# Side-chain swaps in a minibinder against an AIG2-like protein

How can a small helical protein grip a surface made mostly of loops, where nonpolar side chains lie among glutamates, lysines and exposed backbone? Covering nonpolar groups releases water, but any polar group buried along the way needs a new partner. This is the problem posed by a site on the gamma-glutamylcyclotransferase AIG2-like domain-containing protein from Eubacteriales.

Target sequence: MRLYVAYGSNLHKKQMEERCPGAVPYAVGTLEGWELIYRGLEPEKIYATIQKKEGAATPVALWDITPENEKSLDEYEVYPTLYYKEDVPVTLQDGQTITAMVYIMAEEAKPGRPSDTYIQTIREGYGDFGLELSVFEASLEHGCC

Starting binder, 63 residues: MPRSGSSESRREAARESLRMAVAFLKKNGRLSEASLRIIMKIINRRFGVNISIEEAIEMYRSV

Modelled complex:
Amino acid sequence: MRLYVAYGSNLHKKQMEERCPGAVPYAVGTLEGWELIYRGLEPEKIYATIQKKEGAATPVALWDITPENEKSLDEYEVYPTLYYKEDVPVTLQDGQTITAMVYIMAEEAKPGRPSDTYIQTIREGYGDFGLELSVFEASLEHGCC
Amino acid sequence: MPRSGSSESRREAARESLRMAVAFLKKNGRLSEASLRIIMKIINRRFGVNISIEEAIEMYRSV
Repeated sequence: MRLYVAYGSNLHKKQMEERCPGAVPYAVGTLEGWELIYRGLEPEKIYATIQKKEGAATPVALWDITPENEKSLDEYEVYPTLYYKEDVPVTLQDGQTITAMVYIMAEEAKPGRPSDTYIQTIREGYGDFGLELSVFEASLEHGCC
Repeated sequence: MPRSGSSESRREAARESLRMAVAFLKKNGRLSEASLRIIMKIINRRFGVNISIEEAIEMYRSV
């Protein structure tokens, strides 16, 4: 058992079922002090990441994942080269905090805009978890540069 | 007094990390030389080494 923080396409429950069979939605919450942004290694391969920013907050979901699930995510994220891991506090809806693991893209990656398909996957994921869309929509205007 | 084993061990670990990352990224999509330079920056920072672009290109071609 391990709690994993999703802020991007792994919010999409159907996609997550395919990537990580047996993973269970645990909770929703907020990463306070983290800004949702978009980076990548190639102009056509831009994905979500987060960076520290005072005053920012990013809506997230927590998944309860198996060791097999984490191994699959590590491959997808190209851990530890492209994304690295941190344990971060997550503020739950009731105001409590819990610590969970999150993937963060290496800061050397370049800004860009994700594909429309990737964006729609995240938007649907927000719907799957009942997350507020305003932060996500603002990130597409300000987090791609 | 030099710490040759430690410095050489970091270089060996960095090369292995680069090989694994490049192989995976190549399998799942194309890498440009520009993107390889970004991966090099990540690895050189992480391991405290100075893998050259020539080394990285050679490895990219070999995997």

All structures here, and all verdicts on whether a swap helps, harms or preserves binding, come from computation rather than measurement. Swaps are always in the binder, and each mutant is built from and compared with the template, the best design so far.

## Ser32 to Glu

Ser32, in the loop between helices 1 and 2, hydrogen-bonds to target Glu42 through both backbone and side chain. What does glutamate do here?

Result: The swap is predicted to weaken binding. Glu32 keeps the backbone bond and rests against target Glu42, but the side-chain bond disappears and nearby contacts shift. A carboxylate probably cannot replace the hydroxyl as a donor.

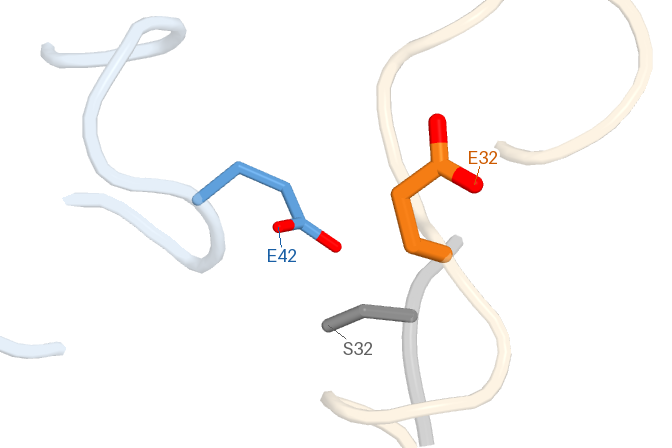
Ser32 to Glu beside target Glu42, with the old side chain gray, the new one orange and the target blue. Here and below, any dashes link polar atoms that lie close in one sampled model; the text follows the consensus of the predictions, so the two can differ.

## Phe24 to Met and Leu25 to Lys

In helix 1, Phe24 lies against target Glu75 and Val78, while Leu25 grazes target Leu41 and Val78. How do methionine and lysine compare?

Result: The pair is predicted to destabilize the complex greatly, and no reliable binding arrangement emerges. Placing charge beside nonpolar residues may be costly, though neither swap is isolated.

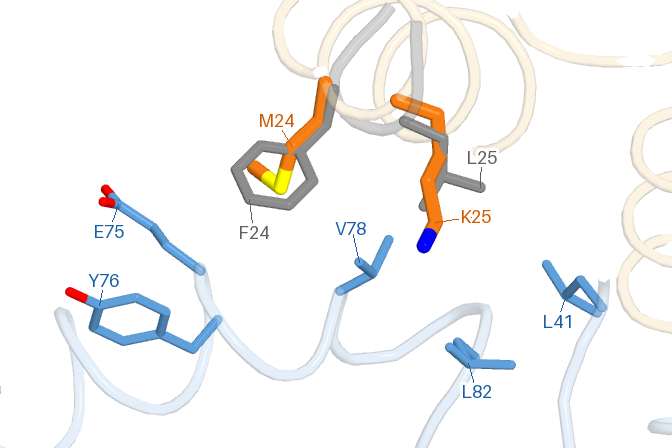
Phe24 to Met and Leu25 to Lys near target Leu41, Glu75 and Val78.

## Ser35 to Met

Ser35, in helix 2, touches target Leu41 and Glu42, hydrogen-bonding to the former's backbone and the latter's side chain. What follows from a longer, nonpolar residue?

Result: Binding is predicted to diminish sharply, leaving the binder's placement uncertain. Methionine lacks the hydroxyl and may be too long for this spot.

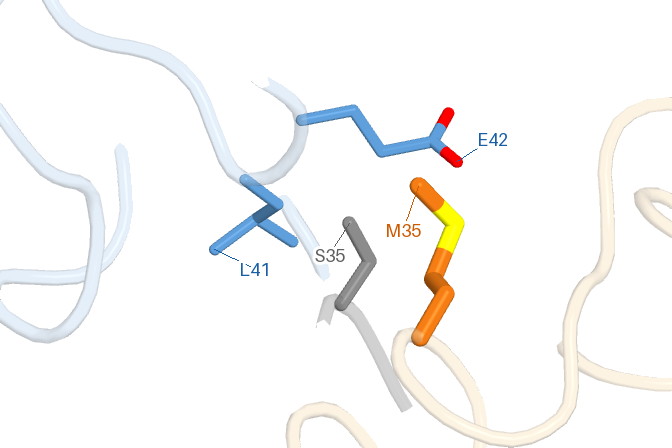
Ser35 to Met with target Leu41 and Glu42.

## Ile42 to Arg

Ile42, in helix 2, nestles against target Thr81, Ala106 and Glu108. How does a positive side chain fare there?

Result: Arginine is computed to be highly unfavorable, with no dependable docking. Despite the nearby glutamate, the site seems to prefer compact nonpolar packing.

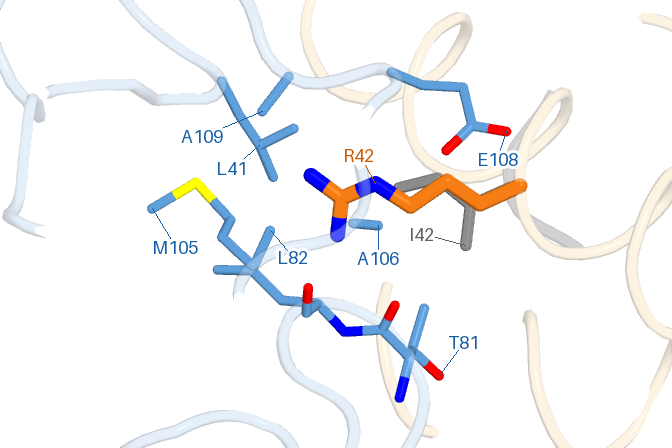
Ile42 to Arg, overlaid on the template's pose, among target Thr81, Ala106 and Glu108.

## Leu31 to Lys

Loop residue Leu31 only brushes target Glu42. What happens when lysine offers that glutamate an opposite charge?

Result: This mutant is predicted to weaken binding severely and cannot be placed with confidence. So faint a contact does not explain the loss; perhaps leucine supports the binder's own loop.

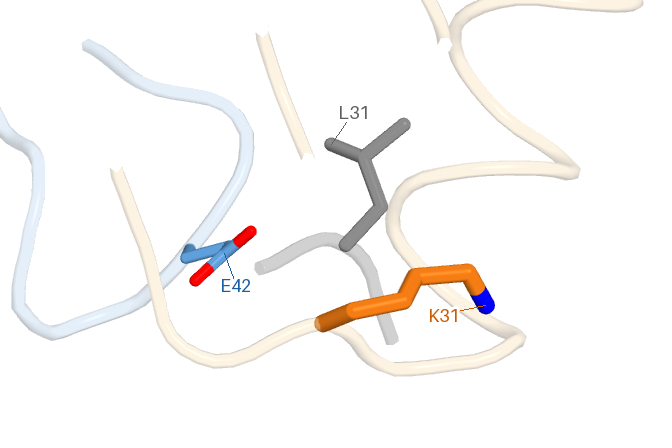
Leu31 to Lys near target Glu42.

## Leu25 to Val and Arg46 to Gln

Leu25 lightly touches target Leu41 and Val78. Arg46, in helix 2, hydrogen-bonds to the backbone of target Pro80 and Thr81 and leans on the latter. What does shortening both do?

Result: Together the swaps are predicted to diminish binding. Val25 no longer reaches target Val78, and Gln46 retains only the bond to target Pro80. Either loss could be responsible.

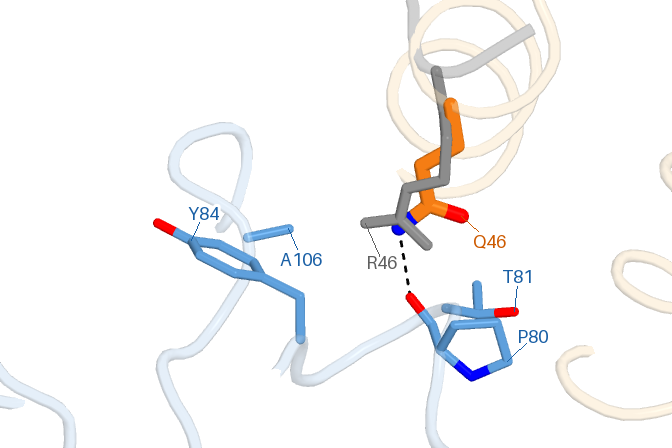
Arg46 to Gln with target Pro80 and Thr81.

## Ile42 to Tyr

How does an aromatic ring compare with Ile42 against target Thr81, Ala106 and Glu108?

Result: Tyrosine is predicted to destabilize the complex strongly, and no trustworthy interface remains. Its rigid ring probably needs more room than the site offers.

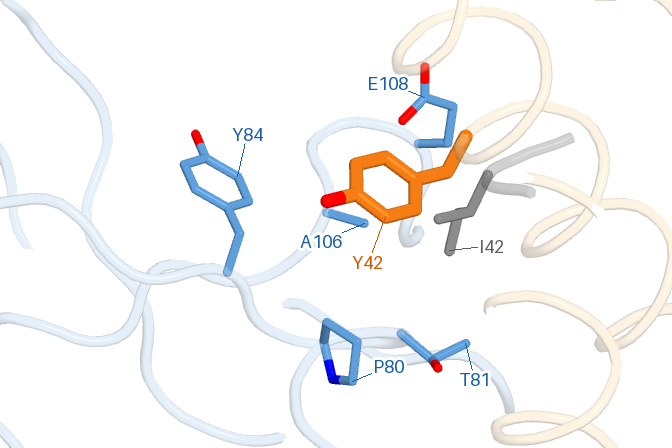
Ile42 to Tyr near target Thr81, Tyr84, Ala106 and Glu108.

## Ile43 to Leu

Ile43, in helix 2, rests on target Thr81. Does it matter where the side chain branches?

Result: Leucine is computed to be unfavorable. It still meets target Thr81, so the contacts offer no explanation, although a subtle difference in fit is possible.

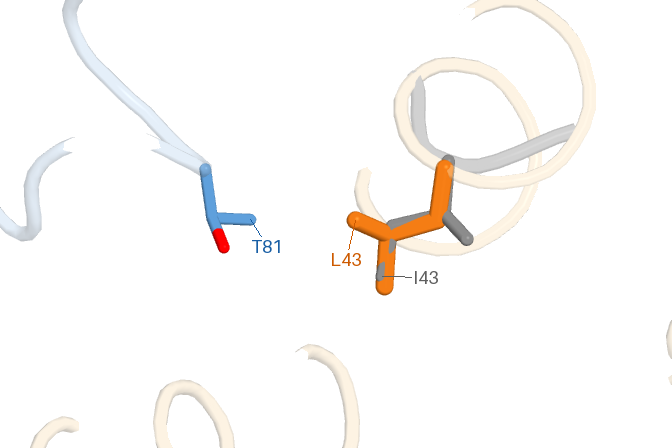
Ile43 to Leu beside target Thr81.

## Ser17 to Gln and Phe24 to Leu

In helix 1, Ser17 hydrogen-bonds to target Thr81, and Phe24 covers target Glu75 and Val78. What comes of lengthening one and shrinking the other?

Result: The pair is predicted to strengthen binding, and this mutant becomes the template. Gln17 keeps the hydrogen bond and adds packing against target Thr81, while Leu24 preserves the ring's contacts. Binder Leu25, Gly29 and Ile39 gain contacts with target Leu41, Lys45 and Thr81, respectively, as binder Ser32 and Ser35 loosen their hold on target Glu42. The binder may be settling into a better seat, but neither swap can be credited alone.

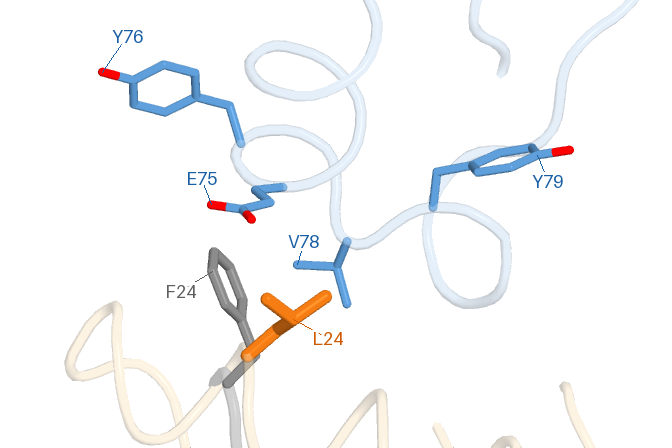
Phe24 to Leu with target Glu75, Tyr76, Val78 and Tyr79.

## Gly29 to Tyr and Ile38 to Tyr

The backbone of loop residue Gly29 hydrogen-bonds to target Lys45, and Ile38, in helix 2, contacts target Leu41 and Glu108. What is the effect of tyrosine at both?

Result: Binding is predicted to weaken greatly. Tyr29 keeps the backbone bond, but Tyr38 touches only target Leu41. Binder Asn28 and Arg30 gain hydrogen bonds, while Gln17 and Leu25 lose their target contacts, suggesting that the added bulk displaces helix 1.

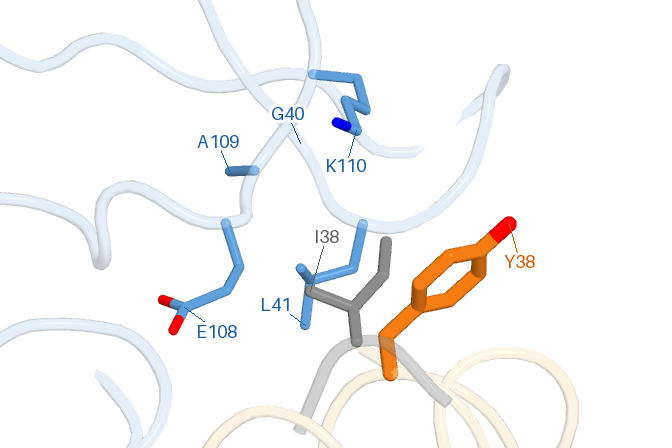
Ile38 to Tyr near target Leu41, Glu108 and Lys110.

## Lys41 to Glu and Arg46 to Glu

Lys41, in helix 2, touches target Glu108 but sits near the like charge of target Lys110. Arg46 bonds to the target backbone at Pro80 and Thr81. What does reversing both charges do?

Result: The reversal is computed to be very unfavorable, with no credible bound arrangement. Glu41 may repel target Glu108, and Glu46 cannot donate side-chain hydrogen bonds to backbone carbonyls.

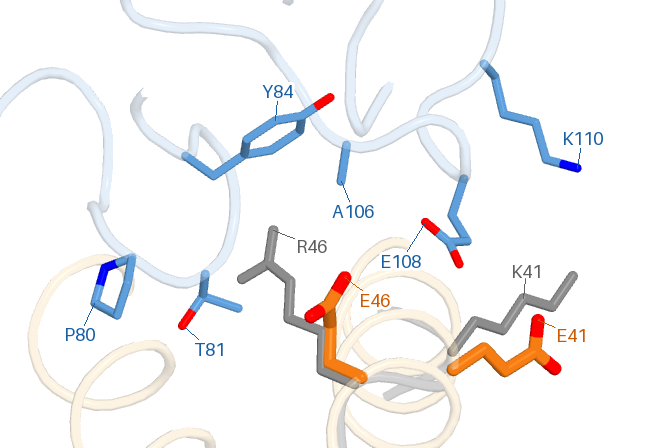
Lys41 to Glu and Arg46 to Glu, overlaid on the template's pose, with target Pro80, Thr81, Glu108 and Lys110.

## Ser32 to Trp and Ile42 to His

Ser32 now just skims target Glu42, while Ile42 remains against target Thr81, Ala106 and Glu108. How do rings behave at these positions?

Result: They are predicted to diminish binding drastically, and the docking becomes uncertain. Polar, flat histidine plausibly fits poorly where isoleucine sat, though tryptophan may also disturb the loop.

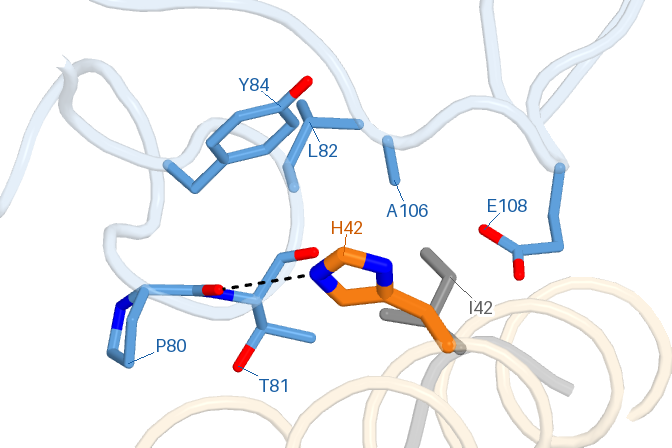
Ile42 to His among target Thr81, Ala106 and Glu108.

## Ile42 to Lys and Arg46 to Thr

Ile42 adjoins target Thr81, Ala106 and Glu108, and Arg46 reaches the target backbone at Pro80 and Thr81. What if the positive charge moves one helical turn, to position 42?

Result: This combination is predicted to destabilize the complex severely, with no reliable placement. Burying lysine is probably costly, and threonine may be too short to reach the backbone.

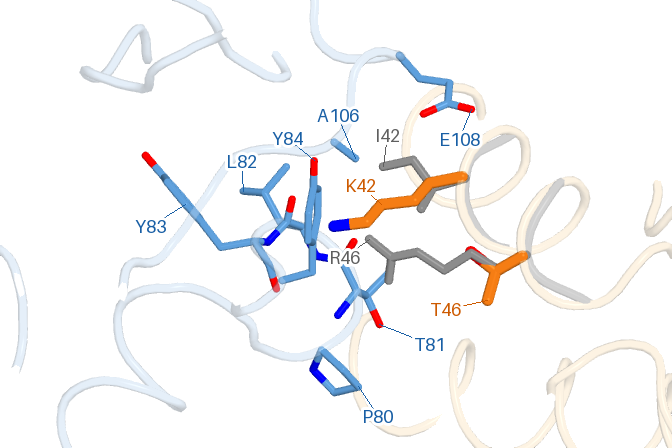
Ile42 to Lys and Arg46 to Thr, overlaid on the template's pose, near target Pro80, Thr81, Ala106 and Glu108.

## Ala34 to Asp and Ser35 to Met

Early in helix 2, Ala34 grazes target Leu41 and Ser35 sits against it. How does this template respond to aspartate and methionine?

Result: The swaps are computed to be strongly unfavorable. Asp34 makes no lasting contact, and Met35 leaves target Leu41 for target Glu42 and Leu82. Binder Gln17, Leu25 and Gly29 all lose contacts. Methionine may wedge the partners apart, consistent with its earlier result alone.

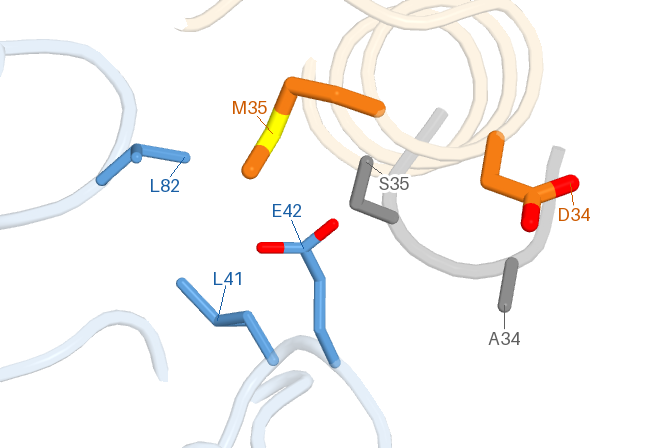
Ala34 to Asp and Ser35 to Met with target Leu41, Glu42 and Leu82.

## Ser35 to Glu and Arg45 to Gly

Ser35 contacts target Leu41, and Arg45, in helix 2, forms a salt bridge with target Glu108. What is the net effect of adding an acid and removing a base?

Result: The mutant is predicted to weaken binding. Glu35 still touches target Leu41 and bridges to target Lys45, but approaches the negative target Glu42. Gly45 has no steady contact, and binder Gln17 and Gly29 lose interactions. The new salt bridge apparently does not repay these costs.

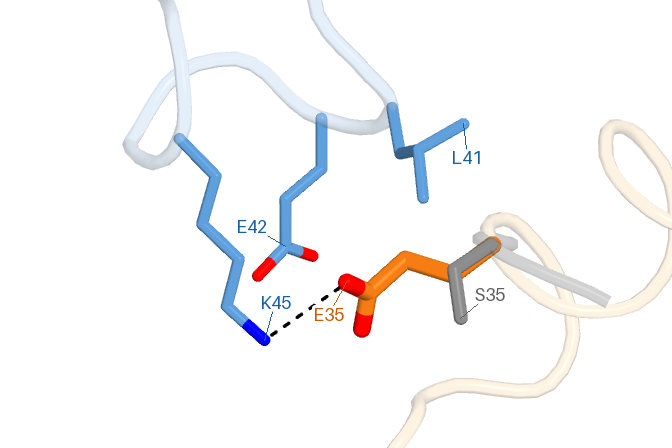
Ser35 to Glu near target Leu41, Glu42 and Lys45.

## Arg46 to Gln

Arg46 lies against target Thr81 and bonds to the target backbone there and at Pro80. What does glutamine do on its own?

Result: The swap is predicted to boost binding and joins the template. Gln46 keeps only the bond to target Pro80, and binder Gln17 loses its packing on target Thr81, so the contacts do not explain the gain. A neutral amide may be cheaper to remove from water. The earlier loss with Leu25 to Val may therefore reflect the valine, although that template was different.

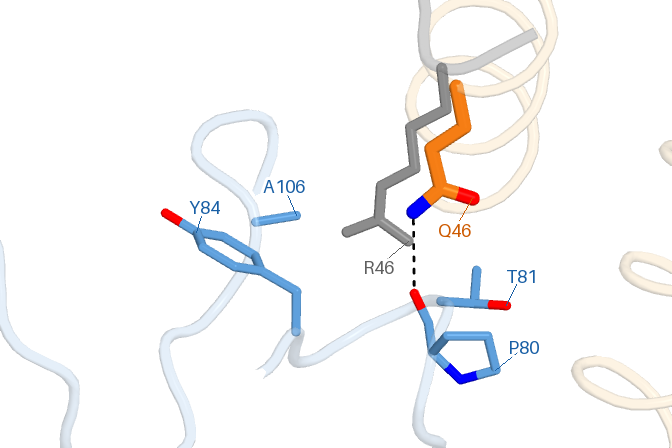
Arg46 to Gln with target Pro80, Thr81, Tyr84 and Ala106.

## Ala14 to Gly

Ala14, in helix 1, has no persistent target contact. Does its methyl group matter?

Result: Predicted binding is essentially unchanged, and the template keeps alanine. Gly14 also stays clear of the target. Binder Ser32 and Ser35 gain hydrogen bonds while Lys27, Gly29 and Ile39 lose contacts, changes that may cancel.

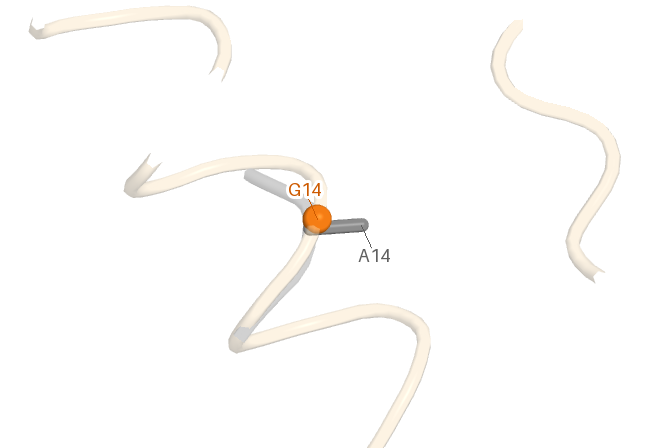
Ala14 to Gly, with no target residue near enough to draw.

## Asn28 to Gln and Ile53 to Met

Asn28, in helix 1, scarcely reaches target Glu75, and Ile53, in helix 3, has no steady target contact. What do longer side chains change?

Result: The pair is computed to be about neutral and is not carried forward. Gln28 hydrogen-bonds to the backbone of target Glu75, binder Arg30 meets target Tyr47, and Met53 remains unengaged. The new bond may merely replace one to water.

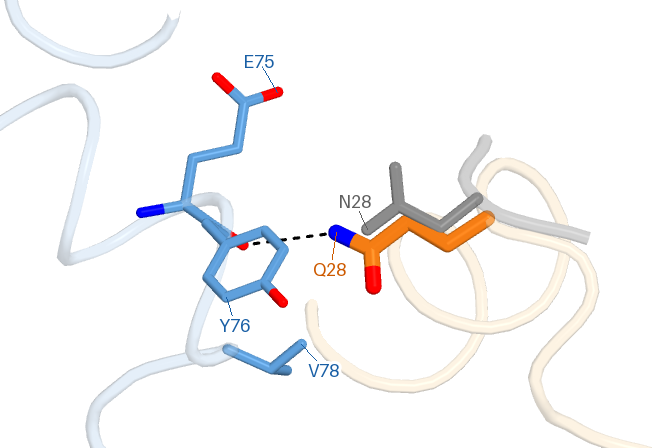
Asn28 to Gln near target Glu75, Tyr76 and Val78.

## Ile42 to Phe

How does a purely nonpolar ring fare in place of Ile42, against target Thr81, Ala106 and Glu108?

Result: Phenylalanine is predicted to diminish binding steeply, with no convincing bound position. Taken with the other swaps here, this suggests that shape matters as well as hydrophobicity.

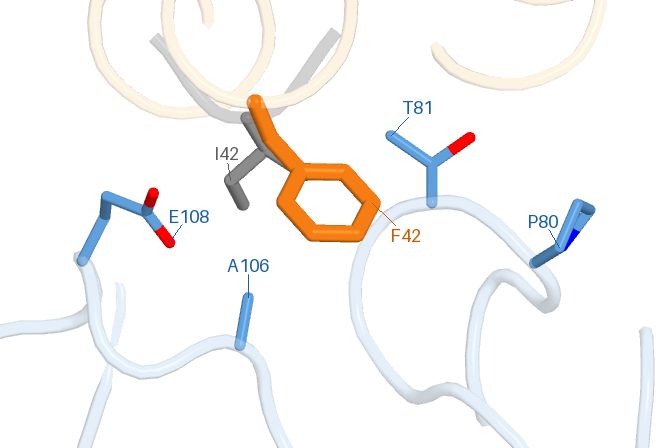
Ile42 to Phe among target Pro80, Thr81, Ala106 and Glu108.

## The resulting design

The best design overall carries Ser17 to Gln, Phe24 to Leu and Arg46 to Gln. Together they are predicted to stabilize the complex greatly relative to the start, and the interface is modelled with confidence.

Final sequence: MPRSGSSESRREAAREQLRMAVALLKKNGRLSEASLRIIMKIINRQFGVNISIEEAIEMYRSV

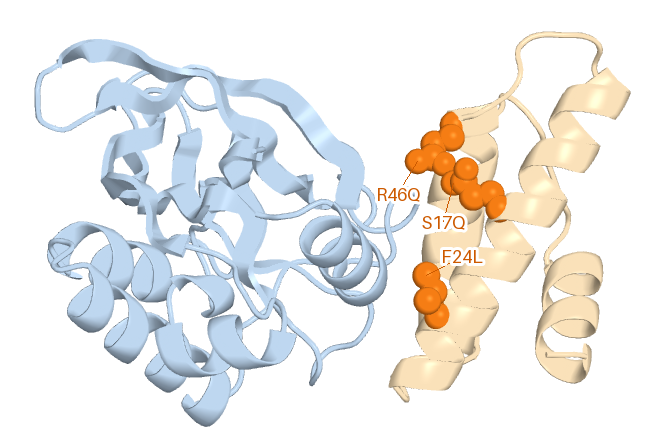
The whole final complex, with the target pale blue, the binder pale orange and the side chains that differ from the start as orange spheres.

## What this target wants from a binder

The predictions favor compact nonpolar side chains at the center of the interface. On helix 2, Ile38, Ile39, Ile42 and Ile43 cover target Leu41, Thr81, Ala106 and Glu108. Isoleucine is preferred over everything tried at position 42, and even over leucine at 43. On helix 1, Ala21, Leu24 and Leu25 extend the packing to target Thr81, Val78 and Leu41, respectively.

Around this center, the models favor neutral hydrogen-bonding groups: binder Gln17 for target Thr81 (tested only with Leu24), Gln46 for the backbone of target Pro80, and Ser32 for target Glu42. Small serine suits binder position 35. The best design also retains salt bridges from Lys27 to target Glu75 and from Arg45 to target Glu108.

The predictions argue against rings or positive charge at binder position 42, methionine at 35, glutamate at 32 and lysine at 31. Paired swaps also cast doubt on replacing Leu25, enlarging Gly29 and Ile38, removing Arg45, or making positions 41 and 46 acidic. Throughout, a snug fit appears to count for more than an opposite charge placed near a target side chain.